# Shaping a minibinder interface against a Novosphingobium phosphohydrolase

Target sequence: MIVERHGEPHRHYHTLRHIDLMLRQIPKDTAFSREMIAATLFHDIVYDPTRSDNEDLSLEIFLSVADLLAPGTPLDRALVSDMILATKSHHFRGQDMPRDVAIDILLKADLSILWQPDAQIYAWYAQGVRQEYAFVPEAQFRVARTRILTALRDDLVASGQLTPDQTEALRRNTEWELG

Starting binder sequence: SSREFFRRFRALEDRWYAAEDREEKREVLREMIRLIAAYAGGIPEEAVERTERAIDRLGADNEDFVKGLKAVMIFHIILNSDDDDDLDLEELLR

The predicted pose of the binder on its target:
């Protein structure tokens, strides 16, 4: 039973379960593990679907408390900032530099619901997104959602970062939603 | 040391309750969290619980600050947990 995934007034998908899902995908013993964990916790700490600057506001909160996160060994604040802002567009950086690999790990984790193998869980996610944007008329929502989801799907496939099973699930889920 | 940690923590807690200025309360909370984060003995659970209650008392007009401090506490708990076994992230992130 998926009890907690749709209980908040304006957060229907972007809930604590989303953060948990991301954290489970963050490697804990590699370079930049601390930065990825911080970015995960802060990247949508401000989430208001009526705003276009949520990631900037989330970044402001991170910077306001960054000195508290690692008083002994400082975090790479520039990297965490880049990670938070990268969740706005989900533009993959490629895997030449270790910091770029870390950013791409975070971005893949953030998008991982798209290749959810359980169709009912994916449908719950899709309904949650619609509910977060309930203030947008259906036709307008469908146009924007189609454009965004198609671009994400195509970018993910082109990135080469998904396994064949993940790619199959991604195509199935997006085809079901877009119809 | 554990004795020195709790002595310093209680002094910060006393300052928090005595402070009437909201900015001073915020600064004392930051110091409490900084002390918890620097504690070498693992997670000082009683101090964490007391700090969380003080964070919650700041109220709705400090919502972004409260969210930020809670995320800091969760970050520290994650990094000091040995194996991520059975962390209830829903409870921690609440």
């Amino acid at each position: 039973m998926i009890v907690e995934r749709h209980g908040e007034p304006h957060r229907h998908y972007h809930t604590l379960r989303h953060i948990d899902l991301m954290l489970r995908q963050i490697p804990k013993d590699t370079a930049f593990s601390r930065e990825m964990i911080a970015a995960t916790l802060f990247h949508d700490i401000v989430y208001d679907p009526t705003r276009s600057d949520n990631e900037d506001l989330s970044l402001e909160i991170f910077l306001s408390v960054a000195d508290l996160l690692a008083p002994g060994t400082p975090l790479d604040r520039a990297l965490v900032s880049d990670m938070i802002l990268a969740t706005k567009s989900h533009h993959f950086r490629g895997q030449d530099m270790p910091r770029d690999v870390a950013i791409d790990i975070l971005l893949k984790a953030d998008l991982s619901i798209l290749w959810q193998p359980d169709a009912q869980i994916y449908a719950w996610y899709a309904q949650g997104v619609r509910q977060e944007y309930a203030f947008v008329p259906e036709a307008q929502f469908r146009v924007a959602r189609t454009r965004i989801l198609t671009a994400l799907r195509d970018d993910l496939v082109a990135s080469g970062q998904l396994t064949p099973d993940q790619t199959e699930a991604l195509r199935r889920n997006t085809e079901w939603e877009l119809g | 040391s554990s004795r020195e940690f709790f002595r310093r923590f209680r002094a910060l807690e006393d300052r928090w309750y005595a402070a009437e200025d909201r900015e001073e309360k915020r600064e004392v909370l930051r110091e409490m969290i900084r002390l918890i984060a620097a504690y070498a003995g693992g997670i000082p659970e009683e101090a964490v619980e007391r700090t969380e209650r003080a964070i919650d008392r700041l109220g709705a007009d400090n919502e972004d600050f409260v969210k930020g401090l809670k995320a800091v506490m969760i970050f520290h708990i994650i990094l000091n947990s040995d194996d991520d076994d059975d962390l209830d992230l829903e409870e921690l992130l609440r």

The target was a phosphohydrolase from Novosphingobium, possibly a single domain of it, and the binder was a helical protein of 94 residues. The site centred on a hydrophobic surface formed by target Ile37, Ala38, Leu41, Phe42, Val65, Leu68 and Leu69, against which the binder laid its fourth helix. In the starting design, binder helix 2 met one rim, around target Asp67 and Pro71, while helix 5 reached target Leu16, Asp20 and Leu23.

All structures and effects on binding described here were computed predictions, plausible but not measured. Each variant was built on, and compared with, the best design up to that point, called the current lead.

## The Leu68 patch and the hydrophobic centre

The first variant was Ile33Arg + Asp64Leu + Val72Glu. Binder Ile33 had rested on target Leu68, binder Asp64 on target Ile61, and binder Val72 on target Val65, Leu68 and Leu69. By the model's reckoning, this was a far weaker binder than the starting design. The pose shifted, the salt bridges to target Asp67 disappeared, and binder Arg33 found no steady partner. Binder Leu64 moved to target Leu68, and binder Glu72 to target Pro71 and the Gly72 backbone. Placing charges against a hydrophobic patch was the likely fault, since burying them means stripping away their water.

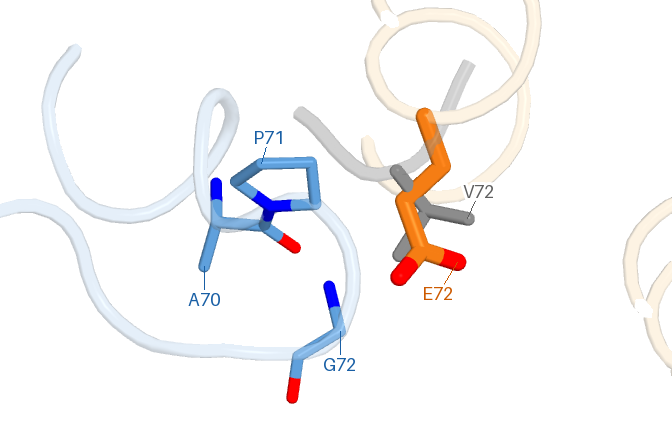
Val72Glu near target Ala70, Pro71 and Gly72, with the old side chain gray, the new one orange and target residues blue. Dashes in these pictures mark polar contacts in a single prediction; the text follows the consensus of the predictions, so the two can differ.

In Arg30His + Val72Ala, the same valine was replaced along with an arginine that had formed a salt bridge with target Asp67, hydrogen-bonded to the target Ser64 backbone and touched target Leu68. The predicted grip tightened, and this variant became the current lead. Binder His30 kept only target Leu68, while binder Ala72 touched target Val65 and Leu68. The salt bridges to target Asp67 were again lost, so they appeared dispensable. A smaller residue at binder position 72 may have let helix 4 settle more comfortably, although neither substitution was tested alone.

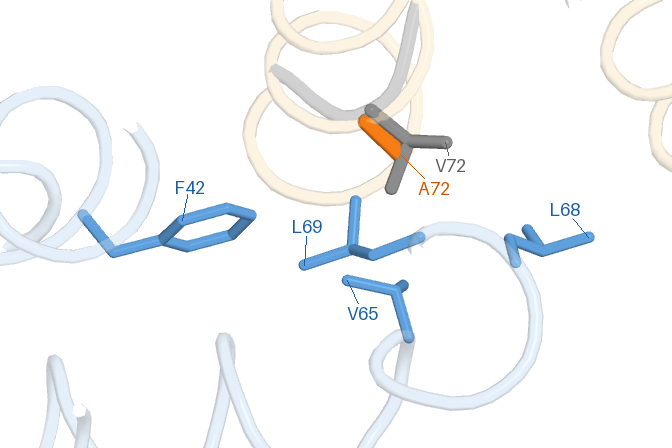
Val72Ala among target Phe42, Val65, Leu68 and Leu69.

Lys67Val + Phe75Arg + His76Met altered helix 4. Binder Lys67 had lain against target Ile45 and hydrogen-bonded to its backbone, and binder Phe75 had nestled among target Arg34, Ile37, Ala38, Leu41 and Leu69. Binder His76 had bonded to the target Leu68 backbone and touched target Leu69 and Pro71. The combination amounted to a severe downgrade in predicted binding. The binder could no longer be placed reliably. Arginine in a largely nonpolar pocket was the obvious suspect, but the other substitutions could have contributed.

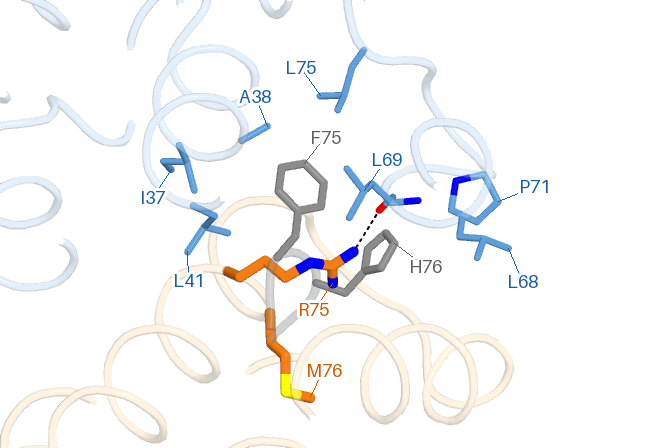
Phe75Arg and His76Met with target Ile37, Ala38, Leu41, Leu68, Leu69, Pro71 and Leu75.

Leu69Tyr + His76Ile + Leu89Lys replaced the same histidine, together with binder Leu69, which had grazed target Val65 and Leu68, and binder Leu89, which had leaned on target Asp20. The model judged it about as good a binder as the current lead, which was retained. Binder Tyr69 made fuller contact with target Val65 and Leu68, binder Ile76 gave up the hydrogen bond, and binder Lys89 reached target Leu23. Gains and losses may have cancelled.

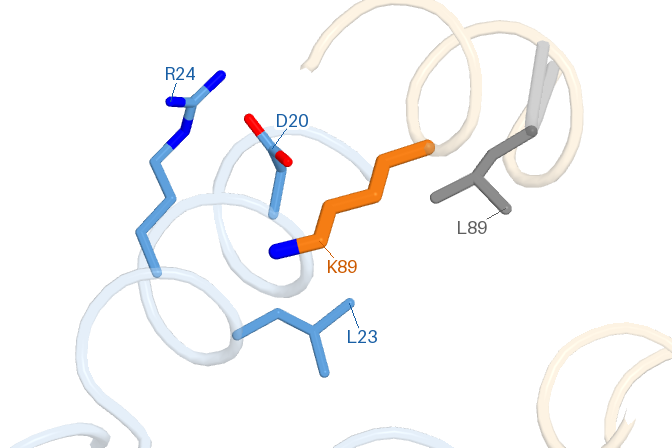
Leu89Lys beside target Asp20, Leu23 and Arg24.

Ile78Leu changed a single binder residue, which had contacted target Leu23, Ile37 and Leu41. The modelled grip loosened. The leucine kept target Leu23 and Leu41 but lost Ile37. Because these side chains are isomers, the result pointed to shape: branching close to the backbone seemed to fit this surface better.

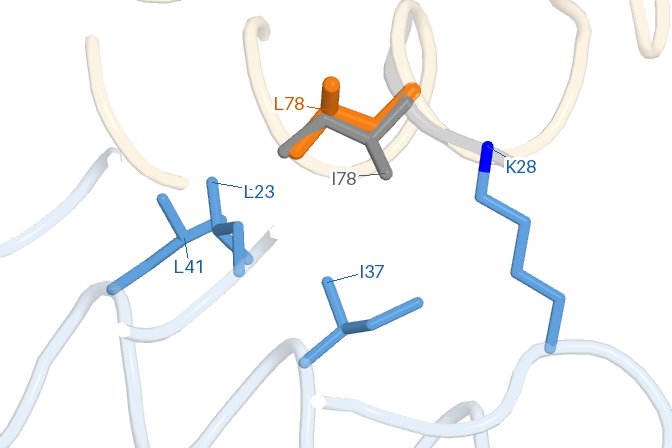
Ile78Leu with target Leu23, Lys28, Ile37 and Leu41.

## The target backbone from Leu68 to Pro71

Thr51Val + His76Asn combined a change in binder helix 3, where the threonine had no steady target contact, with replacement of the histidine bonded to the target Leu68 backbone. In the prediction, this was a large downgrade to binding. Binder Asn76 bonded to the target Leu69 backbone instead, and the pose shifted, taking binder His30 and Arg34 off target Leu68 and binder Asp64 off target Ile61. The displacement could not be assigned to either substitution.

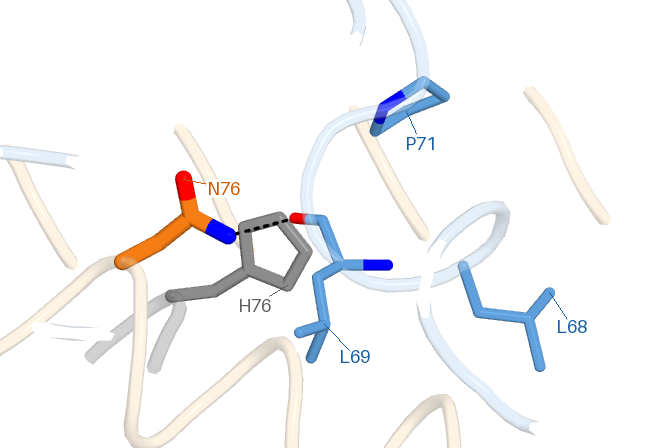
His76Asn alongside target Leu68, Leu69 and Pro71.

Asp64Glu + His76Asn + Leu79Ile repeated the histidine substitution while altering binder Asp64, which had touched target Ile61, and binder Leu79, which had touched target Arg34. The model rated it a much weaker binder than the current lead. No dependable arrangement of the complex emerged, leaving no contacts to explain why such conservative changes cost so much.

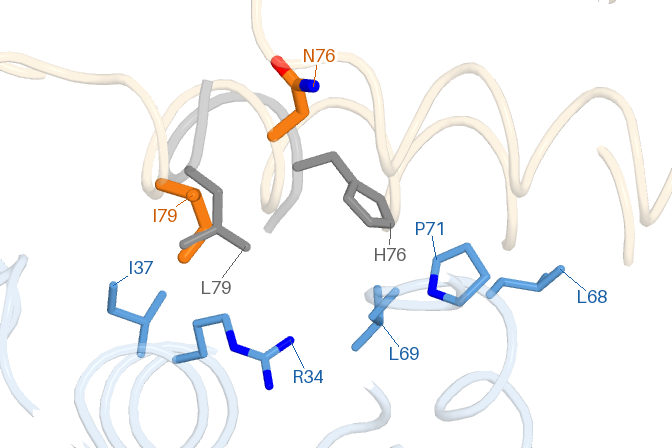
His76Asn and Leu79Ile with target Arg34, Ile37, Leu68, Leu69 and Pro71.

Ala11Glu + Asp64Glu + His76Asn made the same changes at binder positions 64 and 76, this time with one at a helix 1 alanine that had no steady target contact. The computed grip tightened, and all three substitutions entered the current lead. Binder Glu64 reached target Val46 as well as Ile61, and binder Asn76 hydrogen-bonded to the backbone of target Leu68 and Ala70. Binder Glu11 remained out of contact. An amide is well suited to exposed backbone, but both interface substitutions had also appeared in the preceding variant. Any benefit therefore seemed to depend on the surrounding sequence, in a way the contacts did not explain.

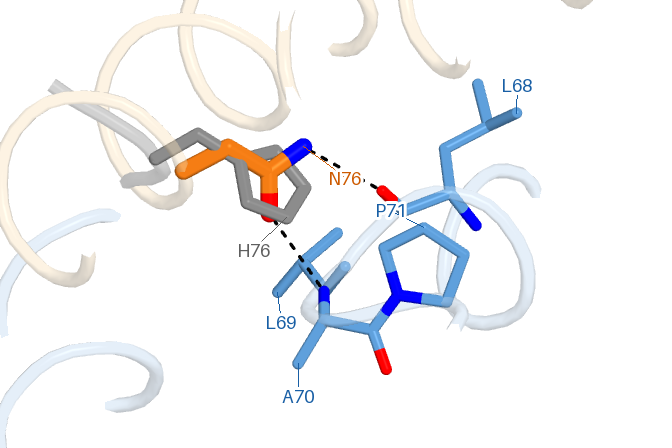
His76Asn beside target Leu68, Leu69, Ala70 and Pro71.

## Along binder helices 4 and 5

In Leu69Arg + Leu89Ile, the first leucine had brushed target Val65 and Leu68, and the second had rested on target Asp20 and Leu23. The pair was neutral for predicted binding and was not kept. Binder Arg69 lay against target Val65, and binder Ile89 retained only target Leu23. Both positions appeared tolerant, perhaps because their side chains could point partly toward solvent.

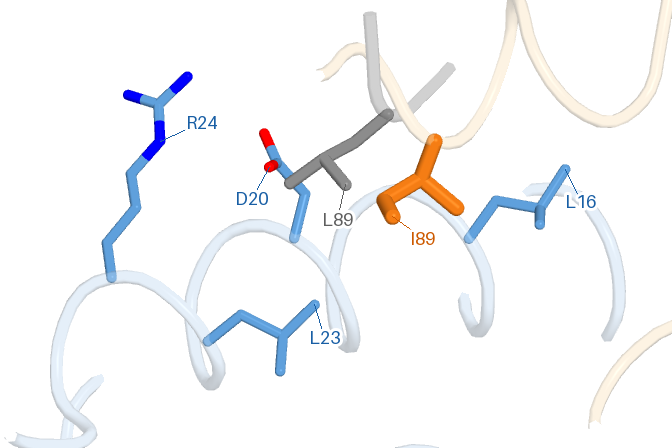
Leu89Ile with target Leu16, Asp20, Leu23 and Arg24.

Glu64Asp + Ala71Gly + Leu93Ile changed the glutamate lying on target Val46 and Ile61, the alanine on target Phe42 and the leucine on target Leu16. By the model's estimate, it bound about as well as the current lead, which stayed in place. Binder Asp64 lost target Val46, binder Gly71 only skimmed target Leu41 and Phe42, and binder Ile93 kept target Leu16. The longer reach of glutamate was apparently not essential.

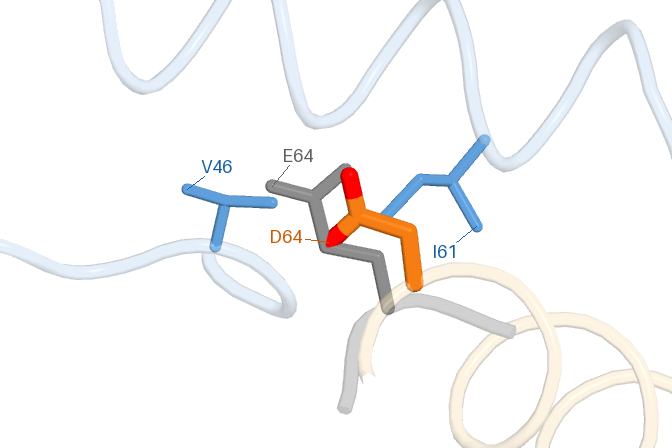
Glu64Asp next to target Val46 and Ile61.

Lys67Leu + Ile74Thr replaced the lysine bonded to the target Ile45 backbone and an isoleucine seated on target Leu41. The predicted hold loosened sharply. The binder adopted a different pose, with its Leu67 against target Leu16, Arg17 and Asp20 and its Thr74 scarcely reaching target Ile37 and Leu41. Removing a hydrogen bond and a hydrophobic contact together probably left too little to orient helix 4.

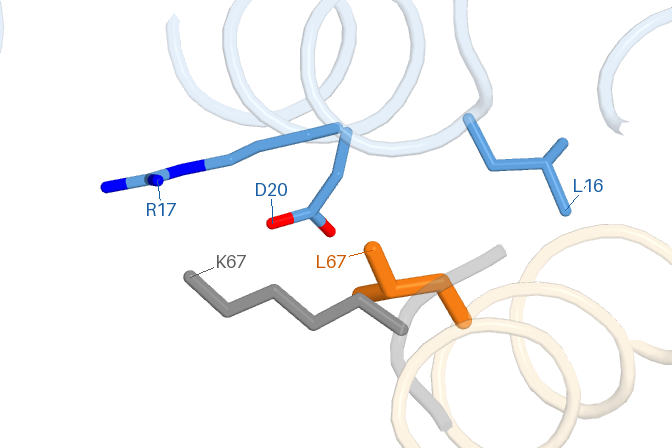
Lys67Leu with target Leu16, Arg17 and Asp20.

Arg22Glu reversed a charge on neighbouring binder helix 2, at a position without a lasting target contact. It counted as a neutral change for modelled binding and was not carried forward. The glutamate found no partner either, presumably lying too far from the target to matter.

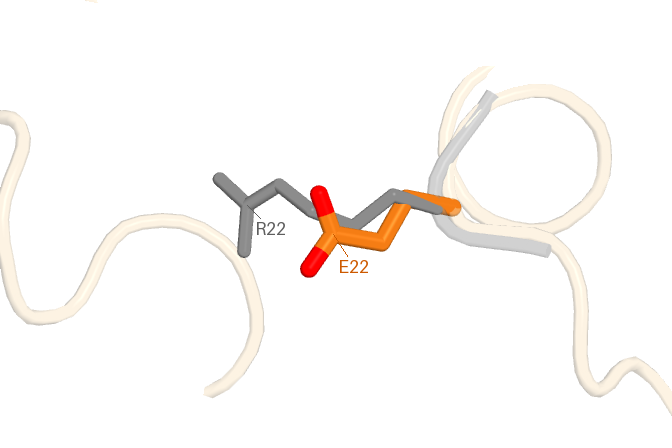
Arg22Glu, with no target residue near enough to be drawn.

Leu58Ile + Ile78Leu + Leu89His involved binder Leu58, which had no steady target contact, binder Ile78, then on target Ile37 and Leu41, and binder Leu89, on target Asp20 and Leu23. The model ranked it a weaker binder than the current lead. Binder His89 kept its neighbours and added a hydrogen bond to target Asp20, but binder Leu78 exchanged target Ile37 for Leu23. Since Ile78Leu had been unfavourable alone, it was the likeliest cause.

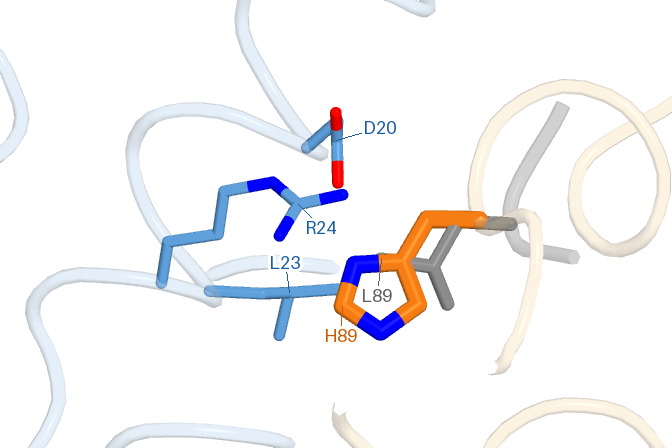
Leu89His near target Asp20, Leu23 and Arg24.

In His30Trp + Leu69Met + Phe75Val, the histidine had touched target Leu68, the leucine had skirted target Val65 and Leu68, and the phenylalanine had filled the central pocket. The computed grip slackened. Binder Trp30 and Met69 both met target Leu68 in a shifted pose. Binder Val75 kept target Ala38, Leu41 and Leu69 and gained Phe42, but lost target Arg34, Ile37, Ala70 and Leu75. Valine was probably too short to stand in for the ring, although its effect was not isolated.

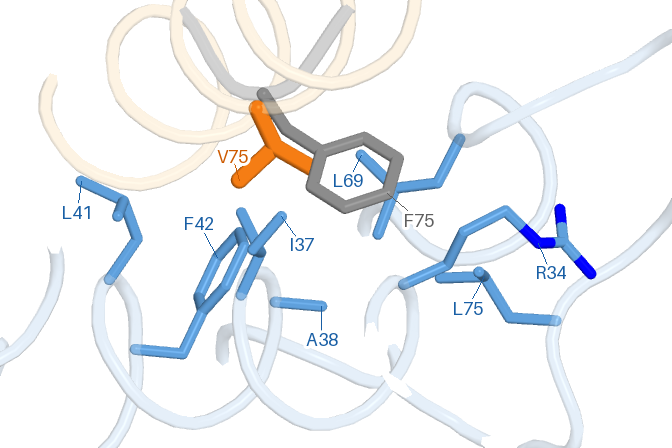
Phe75Val among target Arg34, Ile37, Ala38, Leu41, Phe42, Leu69 and Leu75.

## The surface around target Ile45

Glu63Asp + Lys67Leu + Leu69Tyr changed a glutamate near the like-charged target Glu8, the lysine on target Ile45 and the leucine at the edge of target Val65 and Leu68. The result was a steep downgrade in expected binding. The model found no trustworthy placement for the binder. Leu69Tyr had been tolerated in an earlier combination, whereas every variant lacking binder Lys67 had fared very poorly. This implicated the lysine and its backbone hydrogen bond, though it was never replaced alone.

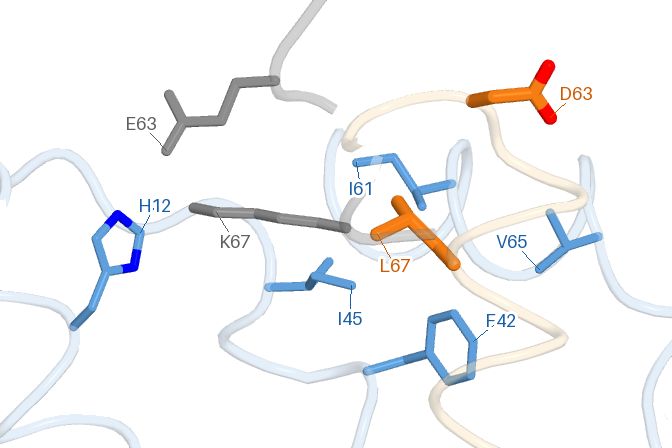
Lys67Leu and Glu63Asp, overlaid on the current lead's pose, with target His12, Phe42, Ile45, Ile61 and Val65.

Gly68Asn added a side chain where the binder had made only glancing contact with target Phe42, Ile45, Ile61 and Val65. As the model saw it, this was a far weaker binder than the current lead. The complex had no well-defined pose. Glycine had probably allowed helix 4 to approach closely, leaving no room for a polar side chain among these hydrophobic residues.

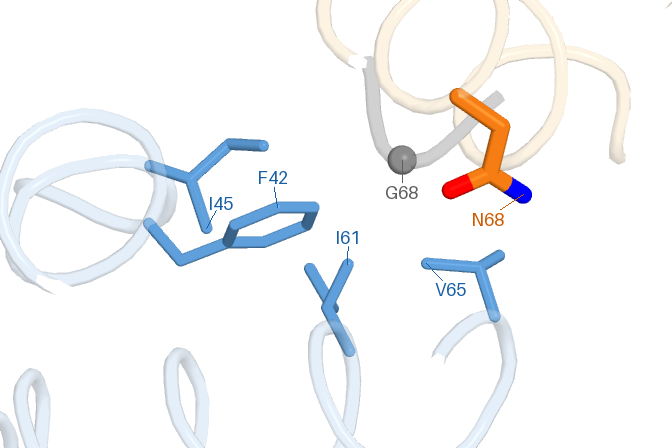
Gly68Asn, overlaid on the current lead's pose, with target Phe42, Ile45, Ile61 and Val65.

## The rim at target Asp67 and Ala70

Ala47Lys replaced a binder helix 3 residue that had made no steady contact with the target. The predicted grip tightened, and the variant became the current lead. Binder Lys47 lay against target Asp67, despite the nearby positive charge of target Arg77, and the pose shifted. Binder Arg50 formed a salt bridge with target Asp67, while binder Ile36 and Ile43 took over from binder His30 and Arg34 on target Leu68. The lysine may have drawn helix 3 toward the acidic residue, giving the adjacent leucine a more hydrophobic cover.

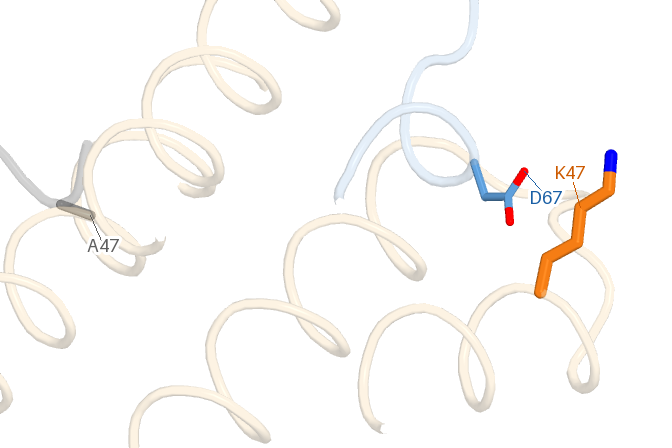
Ala47Lys beside target Asp67.

In Ile43Val + Leu79Ile + Asn80Leu, the isoleucine had covered target Leu68, the leucine had contacted target Arg34 and Ile37, and the asparagine had bonded to the target Ala70 backbone. The set was neutral for computed binding and was not adopted. Binder Val43 moved to target Pro71, binder Ile79 touched target Arg34 and Ala70, and binder Leu80 also rested on target Ala70. New nonpolar contact may have offset the lost hydrogen bond.

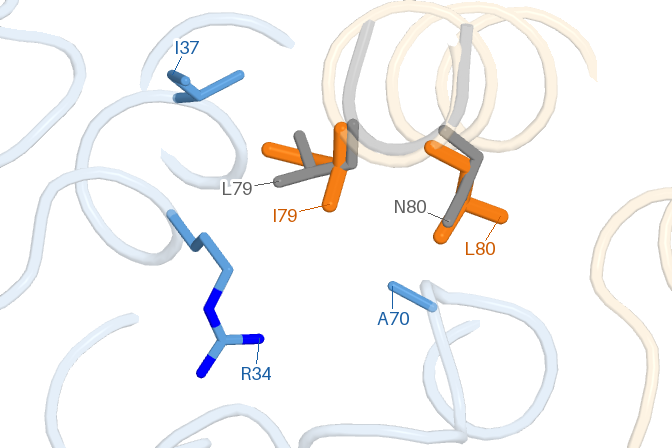
Leu79Ile and Asn80Leu with target Arg34, Ile37 and Ala70.

## The interface as a whole

The best design carried Ala11Glu + Arg30His + Ala47Lys + Asp64Glu + Val72Ala + His76Asn. It was predicted to bind far better than the starting design, with a confidently modelled interface.

Final binder sequence: SSREFFRRFRELEDRWYAAEDREEKREVLHEMIRLIAAYAGGIPEEKVERTERAIDRLGADNEEFVKGLKAAMIFNIILNSDDDDDLDLEELLR

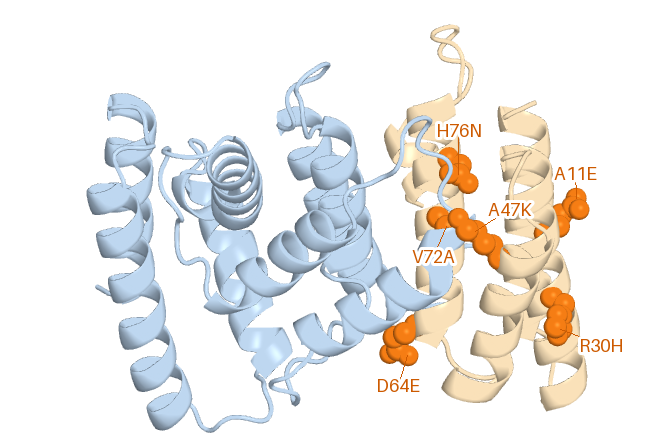
The final complex, with the target pale blue, the binder pale orange and side chains that differ from the start as orange spheres.

The predictions favoured a binder that seated helix 4 closely on the target's hydrophobic centre. On the binder, that meant a large nonpolar ring at position 75, isoleucine over leucine at 78, glycine at 68, and probably a small nonpolar residue at 72 and a hydrophobic one at 74. Around this core, they favoured polar side chains able to reach the target backbone, notably binder Lys67 and, in a suitable sequence context, Asn76. At the rim, they favoured binder Lys47 and Arg50 facing target Asp67, with aliphatic residues covering target Leu68.

Binder positions 69, 89 and 93 appeared more forgiving, and position 64 accepted either acidic residue. The predictions argued against a larger polar side chain at binder position 68 and, on the evidence of combined substitutions, against removing binder Lys67, shrinking binder Phe75 or directing charges into the hydrophobic centre.